Q: What is the target, and where is its site?

A: It is a cupin from Micrococcales, possibly one domain of a larger protein. The site spans several strands and nearby loops, mixing hydrophobic, polar and charged side chains. Every structure and binding effect here is predicted by a model, and none is an experimental observation.

Q: The target sequence is: MGATLPISETQIENGTFRVTRWELEPGDTIPAHVHEHEYVVVPLTEGTLWATATDGTETAVELSIGISYARPAGASRTVENRGTAWIMFVEIETLS

The starting minibinder is: MSRIFRILLDVFLILAENFFEDGGSEGSEKELEIIEAIGITIENPLRENPELRSEMSREERRKFSRYMRRILEYYRRQ

Structure prediction before any mutation:
């Protein structure tokens, strides 16, 4: 099973925010993990991410440059790039 | 929605100030891409919901406009 792991790189972490850049090549999967706080996703590319909940439910998440969205704290899910082009986005996590 | 706007603006100003004013070896184009992307996602809701401007101080509005202009100038030099 040759799952590829995405590149993540923390850009800034202060007492208020953590900003992380994610780079997903075709086939990369971000494993499920728990966010302790609300976070904002800022797309750097266009693309479709496929999120899978623990019960197996799949959701297509469309990324568009210039359209950010928030995600609540908690609930983990895997996130996969099933397309043919790489996908990049930023997560801005509040730490308070 | 205004909470997301505040988060984006705060992060934009921190990152842009670090990129343009502090001038270290960490002023990479990947970093500028992030700053630009955040700025674009701030401009979209400002255009569609002008009331969001009241959530910015005068200083924040001035800095935001200045840094967006500097991003454009940076790319014109490329």
């Amino acid at each position: 099973m040759g799952a590829t792991l995405p590149i993540s790189e923390t850009q800034i972490e202060n007492g208020t925010f953590r900003v992380t850049r994610w780079e997903l090549e075709p086939g990369d999967t971000i494993p499920a993990h728990v966010h302790e706080h609300e976070y904002v996703v800022v797309p750097l590319t266009e693309g479709t991410l496929w999120a899978t909940a623990t019960d197996g439910t799949e959701t297509a998440v469309e990324l568009s440059i210039g359209i950010s969205y928030a995600r609540p704290a908690g609930a983990s899910r895997t996130v996969e790039n099933r397309g043919t082009a790489w996908i990049m986005f930023v997560e801005i996590e509040t730490l308070s | 929605m205004s909470r997301i706007f505040r988060i984006l603006l705060d992060v934009f100003l921190i990152l842009a100030e670090n990129f343009f004013e502090d001038g270290g070896s960490e002023g990479s184009e990947k970093e500028l891409e992030i700053i630009e992307a955040i700025g674009i996602t701030i401009e979209n809701p400002l255009r569609e919901n002008p009331e969001l401007r009241s959530e910015m101080s005068r200083e924040e509005r001035r800095k935001f406009s200045r840094y967006m202009r500097r991003i454009l100038e940076y790319y014109r030099r490329q």

How do they meet?

A: The binder's first helix lies against target I12, F17 and V40, and its second runs from target R21 to G66. Each variant is compared with the parent sequence, meaning the best design so far.

Q: What does I7A/I14E/I40V do to the binder?

A: Predicted binding is greatly reduced, and no reliable complex emerges. Binder I7 normally rests against target F17, V40 and T94, while binder I14 and I40 make only glancing contact. Alanine may leave that hydrophobic patch uncovered, but the three replacements cannot be separated.

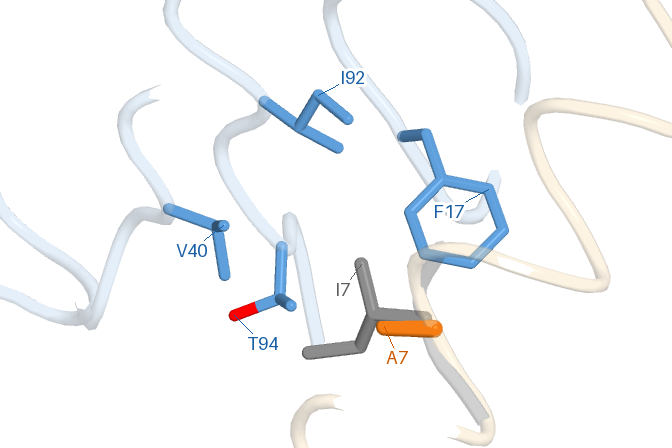
I7A overlaid on the parent's pose near target F17, V40 and T94, with the old side chain gray, the new orange and target residues blue. The close-ups each come from a single predicted structure, whose polar contacts are dashed; the text follows the consensus of the predictions, so the two can differ.

Q: And L8F/I14H, both in the first helix?

A: They sharply reduce predicted binding, leaving the binder's placement uncertain. In the parent sequence, L8 grazes target V40, V42, S68 and I92, and I14 grazes target I12 and N14. Either new ring might fit poorly.

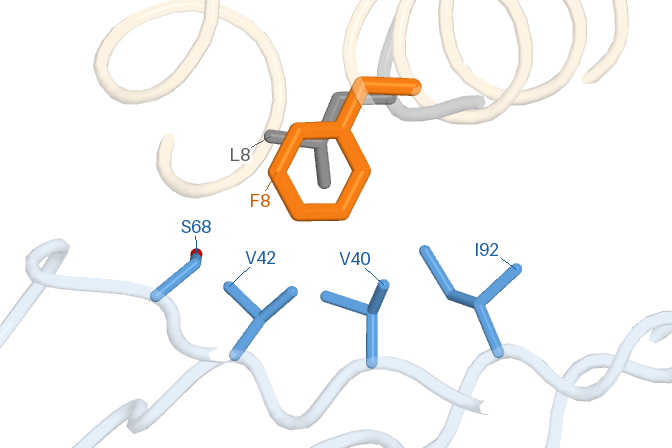
L8F among target V40, V42, S68 and I92.

Q: How does L15S fare?

A: Predicted binding is reduced. This first-helix leucine sits against target I12, which serine hardly reaches. Losing that hydrophobic contact probably matters, although contacts also shift along the second helix.

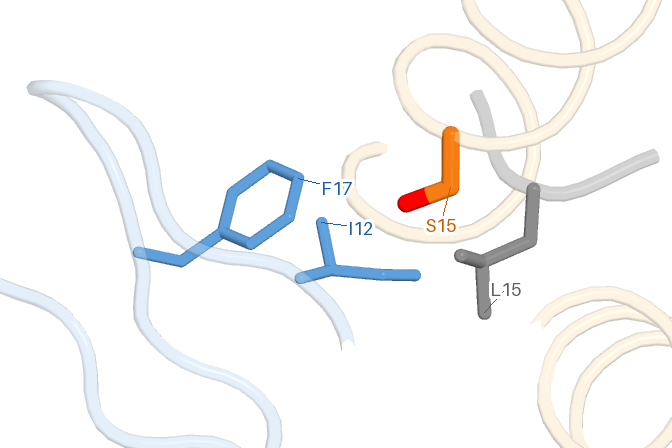
L15S beside target I12 and F17.

Q: What about L8Y/D10Y/K30W?

A: Predicted binding is greatly reduced, with no dependable pose. Binder D10 originally lies against target F17, while binder K30 forms a salt bridge with target E23 and a backbone hydrogen bond with target R21. Tryptophan cannot keep the salt bridge, and three added aromatics may crowd the interface.

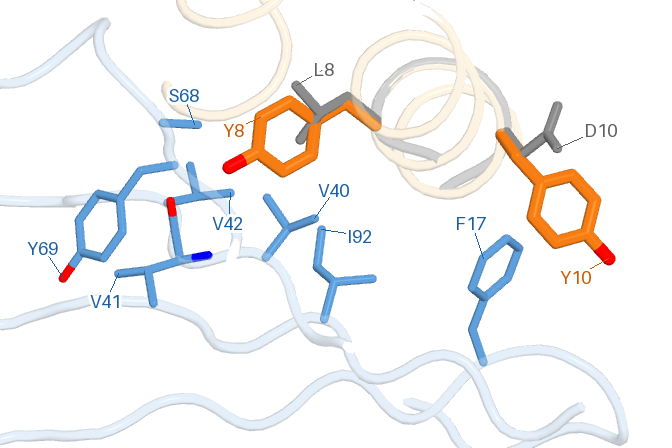
L8Y/D10Y overlaid on the parent's pose near target F17, V40 and S68.

Q: What happens with I4E/E33I?

A: This variant strongly reduces predicted binding and cannot be placed reliably. I4E puts a charge where the first helix meets nonpolar target V40 and A70. E33I removes the second helix's salt bridge to target R21. Either could be responsible.

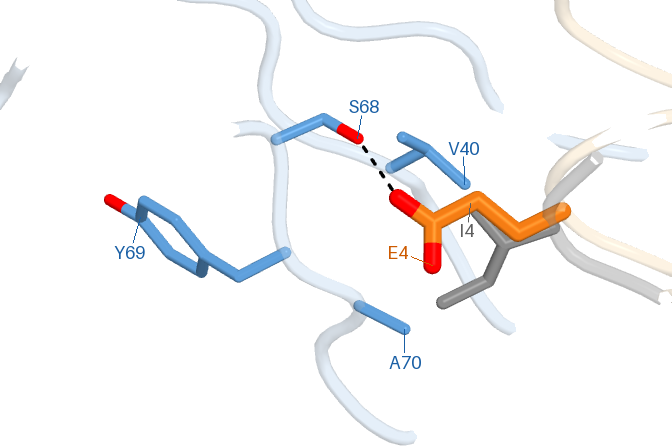
I4E near target V40, S68 and A70.

Q: And F20L/E36M/I40M?

A: Predicted binding is reduced. Binder positions 20 and 36 have no lasting target contact before or after, and M40 leans on target I65, which isoleucine only brushes. The contacts do not explain the loss.

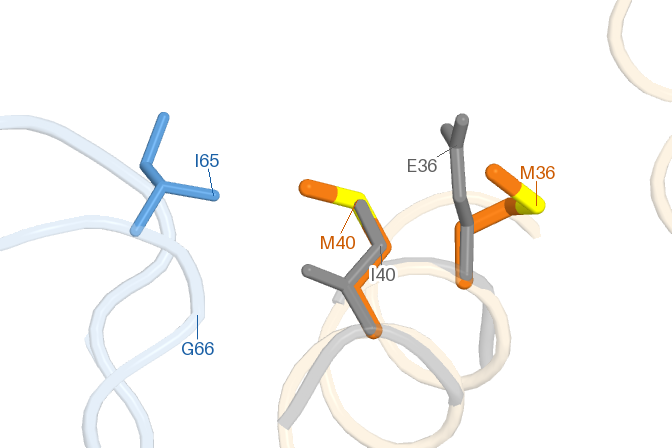
I40M/E36M with target I65 and G66.

Q: What does I34T do?

A: It greatly improves predicted binding. On the second helix, I34 contacts target Q11, R21, L44 and V90. Threonine stays against Q11 and V90 and adds a hydrogen bond to Q11, while binder K30 gains a backbone hydrogen bond to the same glutamine. Having both a hydroxyl and a methyl group, threonine seems suited to this partly polar spot. I34T enters the parent sequence.

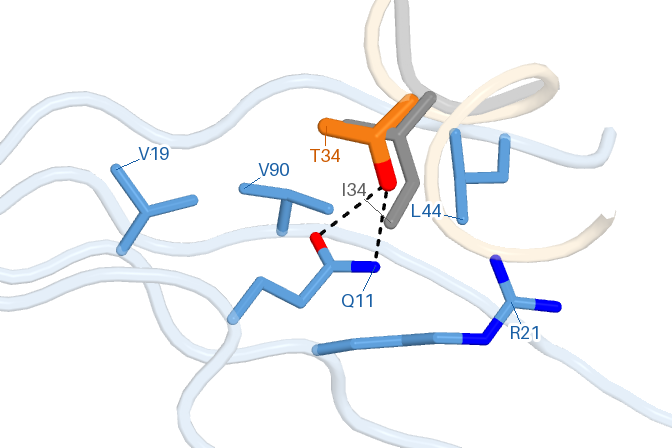
I34T among target Q11, R21, L44 and V90.

Q: What about E33I alone?

A: Predicted binding is greatly reduced, and the pose becomes uncertain. Isoleucine cannot replace glutamate's charge pairing with target R21, which suggests that this salt bridge helps anchor the second helix.

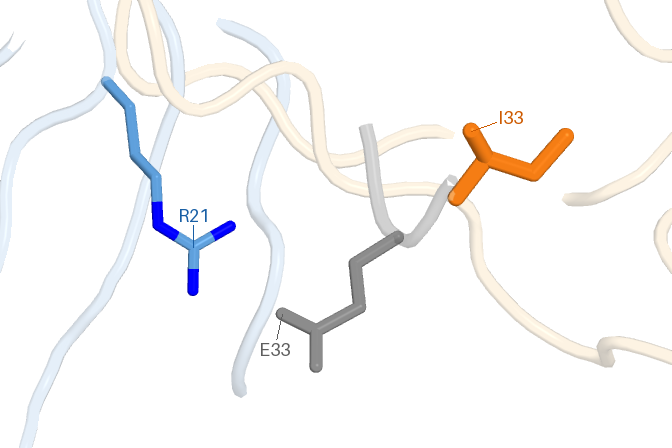
E33I overlaid on the parent's pose beside target R21.

Q: How does I14N/E33Y compare?

A: Its predicted binding is much reduced. Binder Y33 only skims target L44, and the salt bridge to target R21 is gone. Binder position 14 moves its contact from target F17 to I12, and binder D10 also leaves F17. The missing charge is a likely cause, though I14N may contribute.

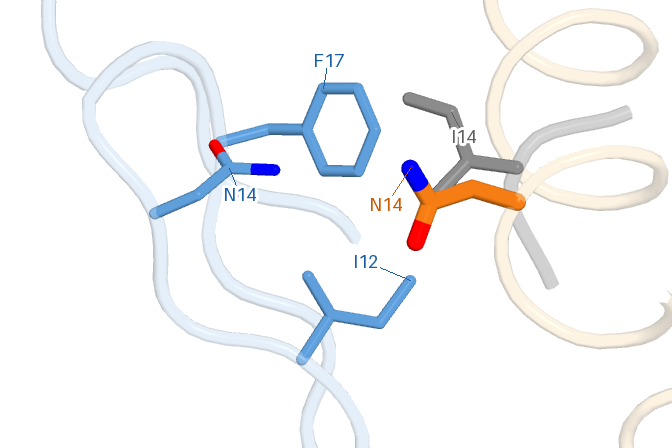
I14N near target I12, N14 and F17.

Q: And E33I/L46V/E73K?

A: Predicted binding is strongly reduced, without a trustworthy pose. Binder L46 and E73, in the second and fourth helices, have no persistent target contact. E33I already causes a large loss alone, so the broken pairing with target R21 may be explanation enough.

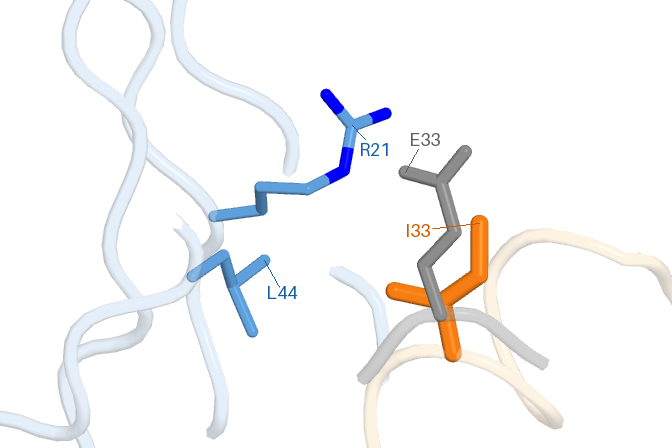
E33I near target R21 and L44.

Q: What comes of I40L/T41S, in the second helix?

A: Predicted binding is improved, and both replacements join the parent sequence. Binder L40 brushes target I65 and G66, just as isoleucine does. Binder S41 keeps a hydrogen bond to target S68 but loses threonine's packing and backbone hydrogen bonds at G66 and S68. Meanwhile binder L8 settles against S68. The smaller serine may ease the fit, but neither replacement is isolated.

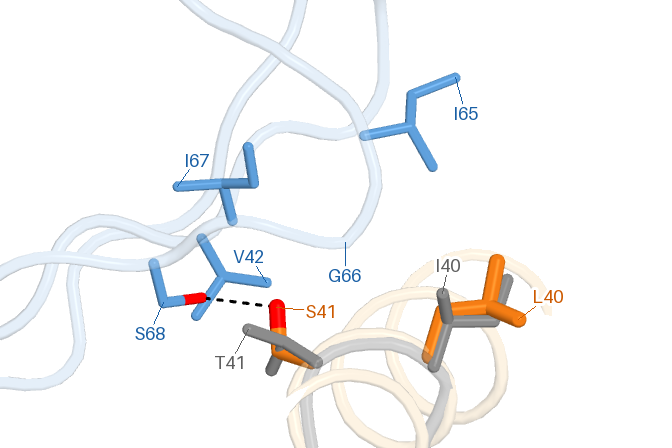
I40L/T41S beside target I65, G66 and S68.

Q: What about E31D/P45M/S57T?

A: This variant improves predicted binding and becomes the parent sequence. Binder E31 barely meets target Q11, whereas the shorter aspartate hydrogen-bonds to it. Binder S41 also gains a hydrogen bond to the backbone of target G66. Binder positions 45 and 57 make no steady target contact, though removing proline might stabilize the second helix. No single replacement can take the credit.

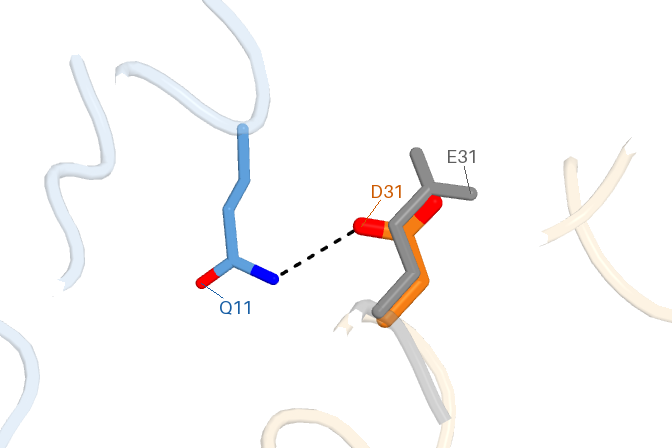
E31D beside target Q11.

Q: How does L8Y/N44T do?

A: Predicted binding is greatly reduced. Binder Y8 adds contact with target V40 and V42 and a hydrogen bond to target S68. Binder T44 keeps asparagine's hydrogen bond to the backbone of target G66, but binder S41 loses its own. The added contacts may come at the cost of a strained fit.

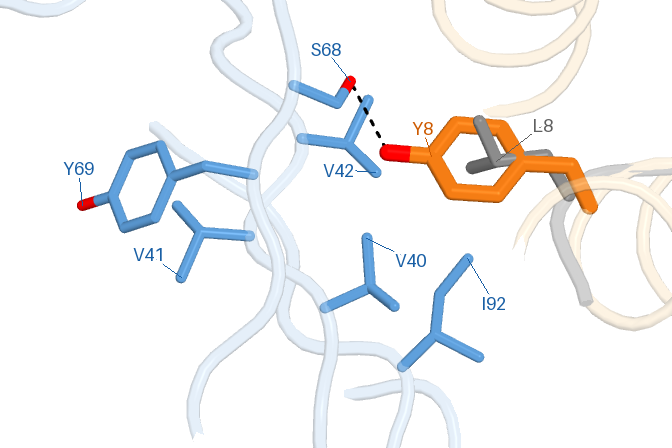
L8Y among target V40, V42 and S68.

Q: And L8Y by itself?

A: It too sharply reduces predicted binding, so the loss does not require N44T. Tyrosine reaches target V40 and hydrogen-bonds to S68, but binder I7 leaves V40 and binder S41 again loses its bond to target G66. The ring probably disturbs its neighbors, consistent with every variant carrying an aromatic here.

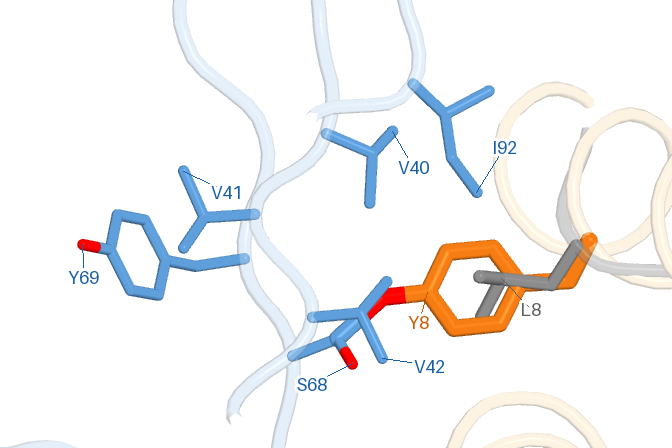
L8Y with target V40, S68 and I92.

Q: What does N18K/T34I/S41T do?

A: Predicted binding is much reduced. Binder I34 regains contact with target R21 and L44, but the hydrogen bonds from binder positions 30, 31 and 34 to target Q11 disappear. Binder T41 lacks serine's bonds to target G66 and S68, while binder position 18 stays peripheral. The lost polar contacts plausibly account for the result.

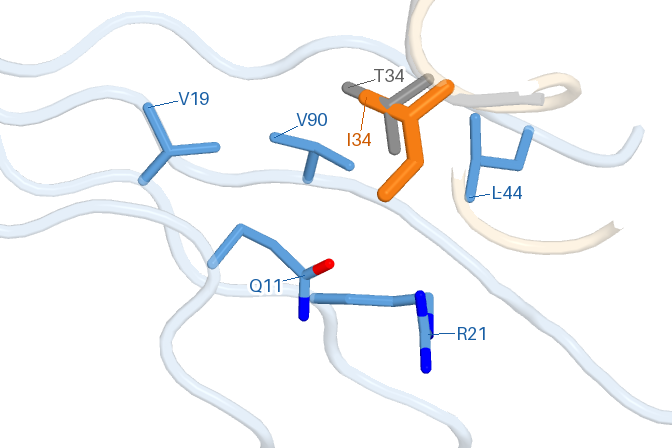
T34I among target Q11, R21, L44 and V90.

Q: What about I4M?

A: Predicted binding is essentially unchanged, and the parent sequence stays. Binder I4 rests on target A70, and methionine also reaches target V40, S68 and Y69. That broader contact brings no evident benefit.

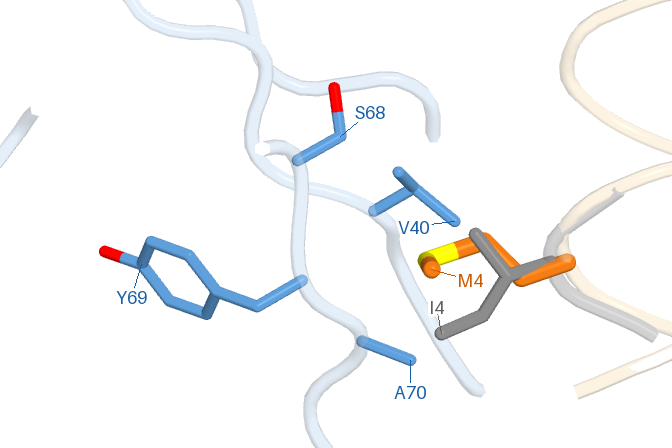
I4M near target V40, S68, Y69 and A70.

Q: And I4H/N44T?

A: The pair leaves predicted binding about unchanged and is not kept. Histidine covers the same target residues as methionine and hydrogen-bonds to target S68. Binder T44 retains the bond to target G66, but binder S41 loses its bond there and binder L8 leaves S68. Gains and losses may cancel.

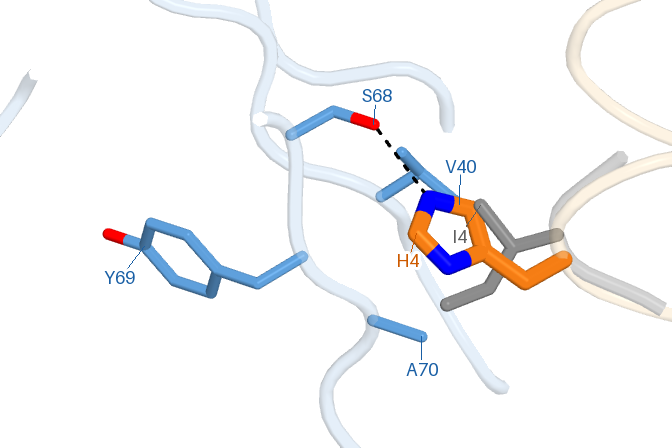
I4H near target V40, S68, Y69 and A70.

Q: Which design is best overall?

A: The one carrying E31D/T41S/I34T/I40L/P45M/S57T, whose predicted binding is greatly improved over the start, with a confidently modelled interface. Its sequence is: MSRIFRILLDVFLILAENFFEDGGSEGSEKDLETIEAIGLSIENMLRENPELRSEMTREERRKFSRYMRRILEYYRRQ

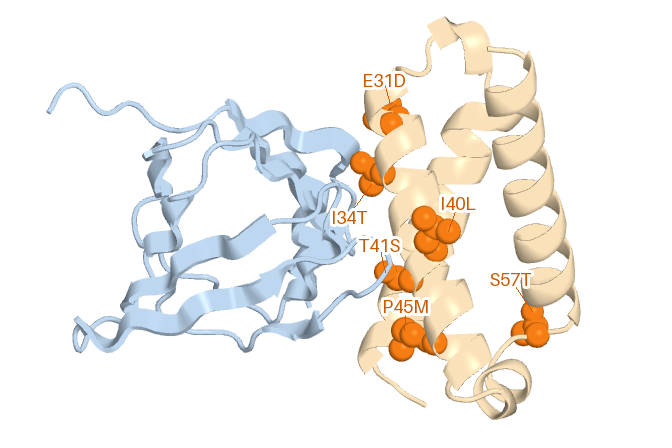
The whole complex, with the target pale blue, the binder pale orange and the replaced side chains as orange spheres.

Q: What does this target want from a binder?

A: On the first helix, the predictions favor aliphatic side chains: binder I7 and V11 against target F17, binder L15 against target I12, and leucine at binder position 8. Position 4 tolerates methionine and, alongside N44T, histidine.

On the second helix, they favor glutamate at 33 for target R21 and threonine at 34 for target Q11, the choices best supported by single replacements. The best design also pairs binder K30 with target E23, sets binder I38 against target V42, and uses short polar side chains at 31, 41 and 44 for hydrogen bonds to target Q11, S68 and G66.

They disfavor aromatics at binder position 8, serine at 15 and losing the charge at 33. Extra contacts alone do not ensure improved predicted binding, especially when existing ones are displaced.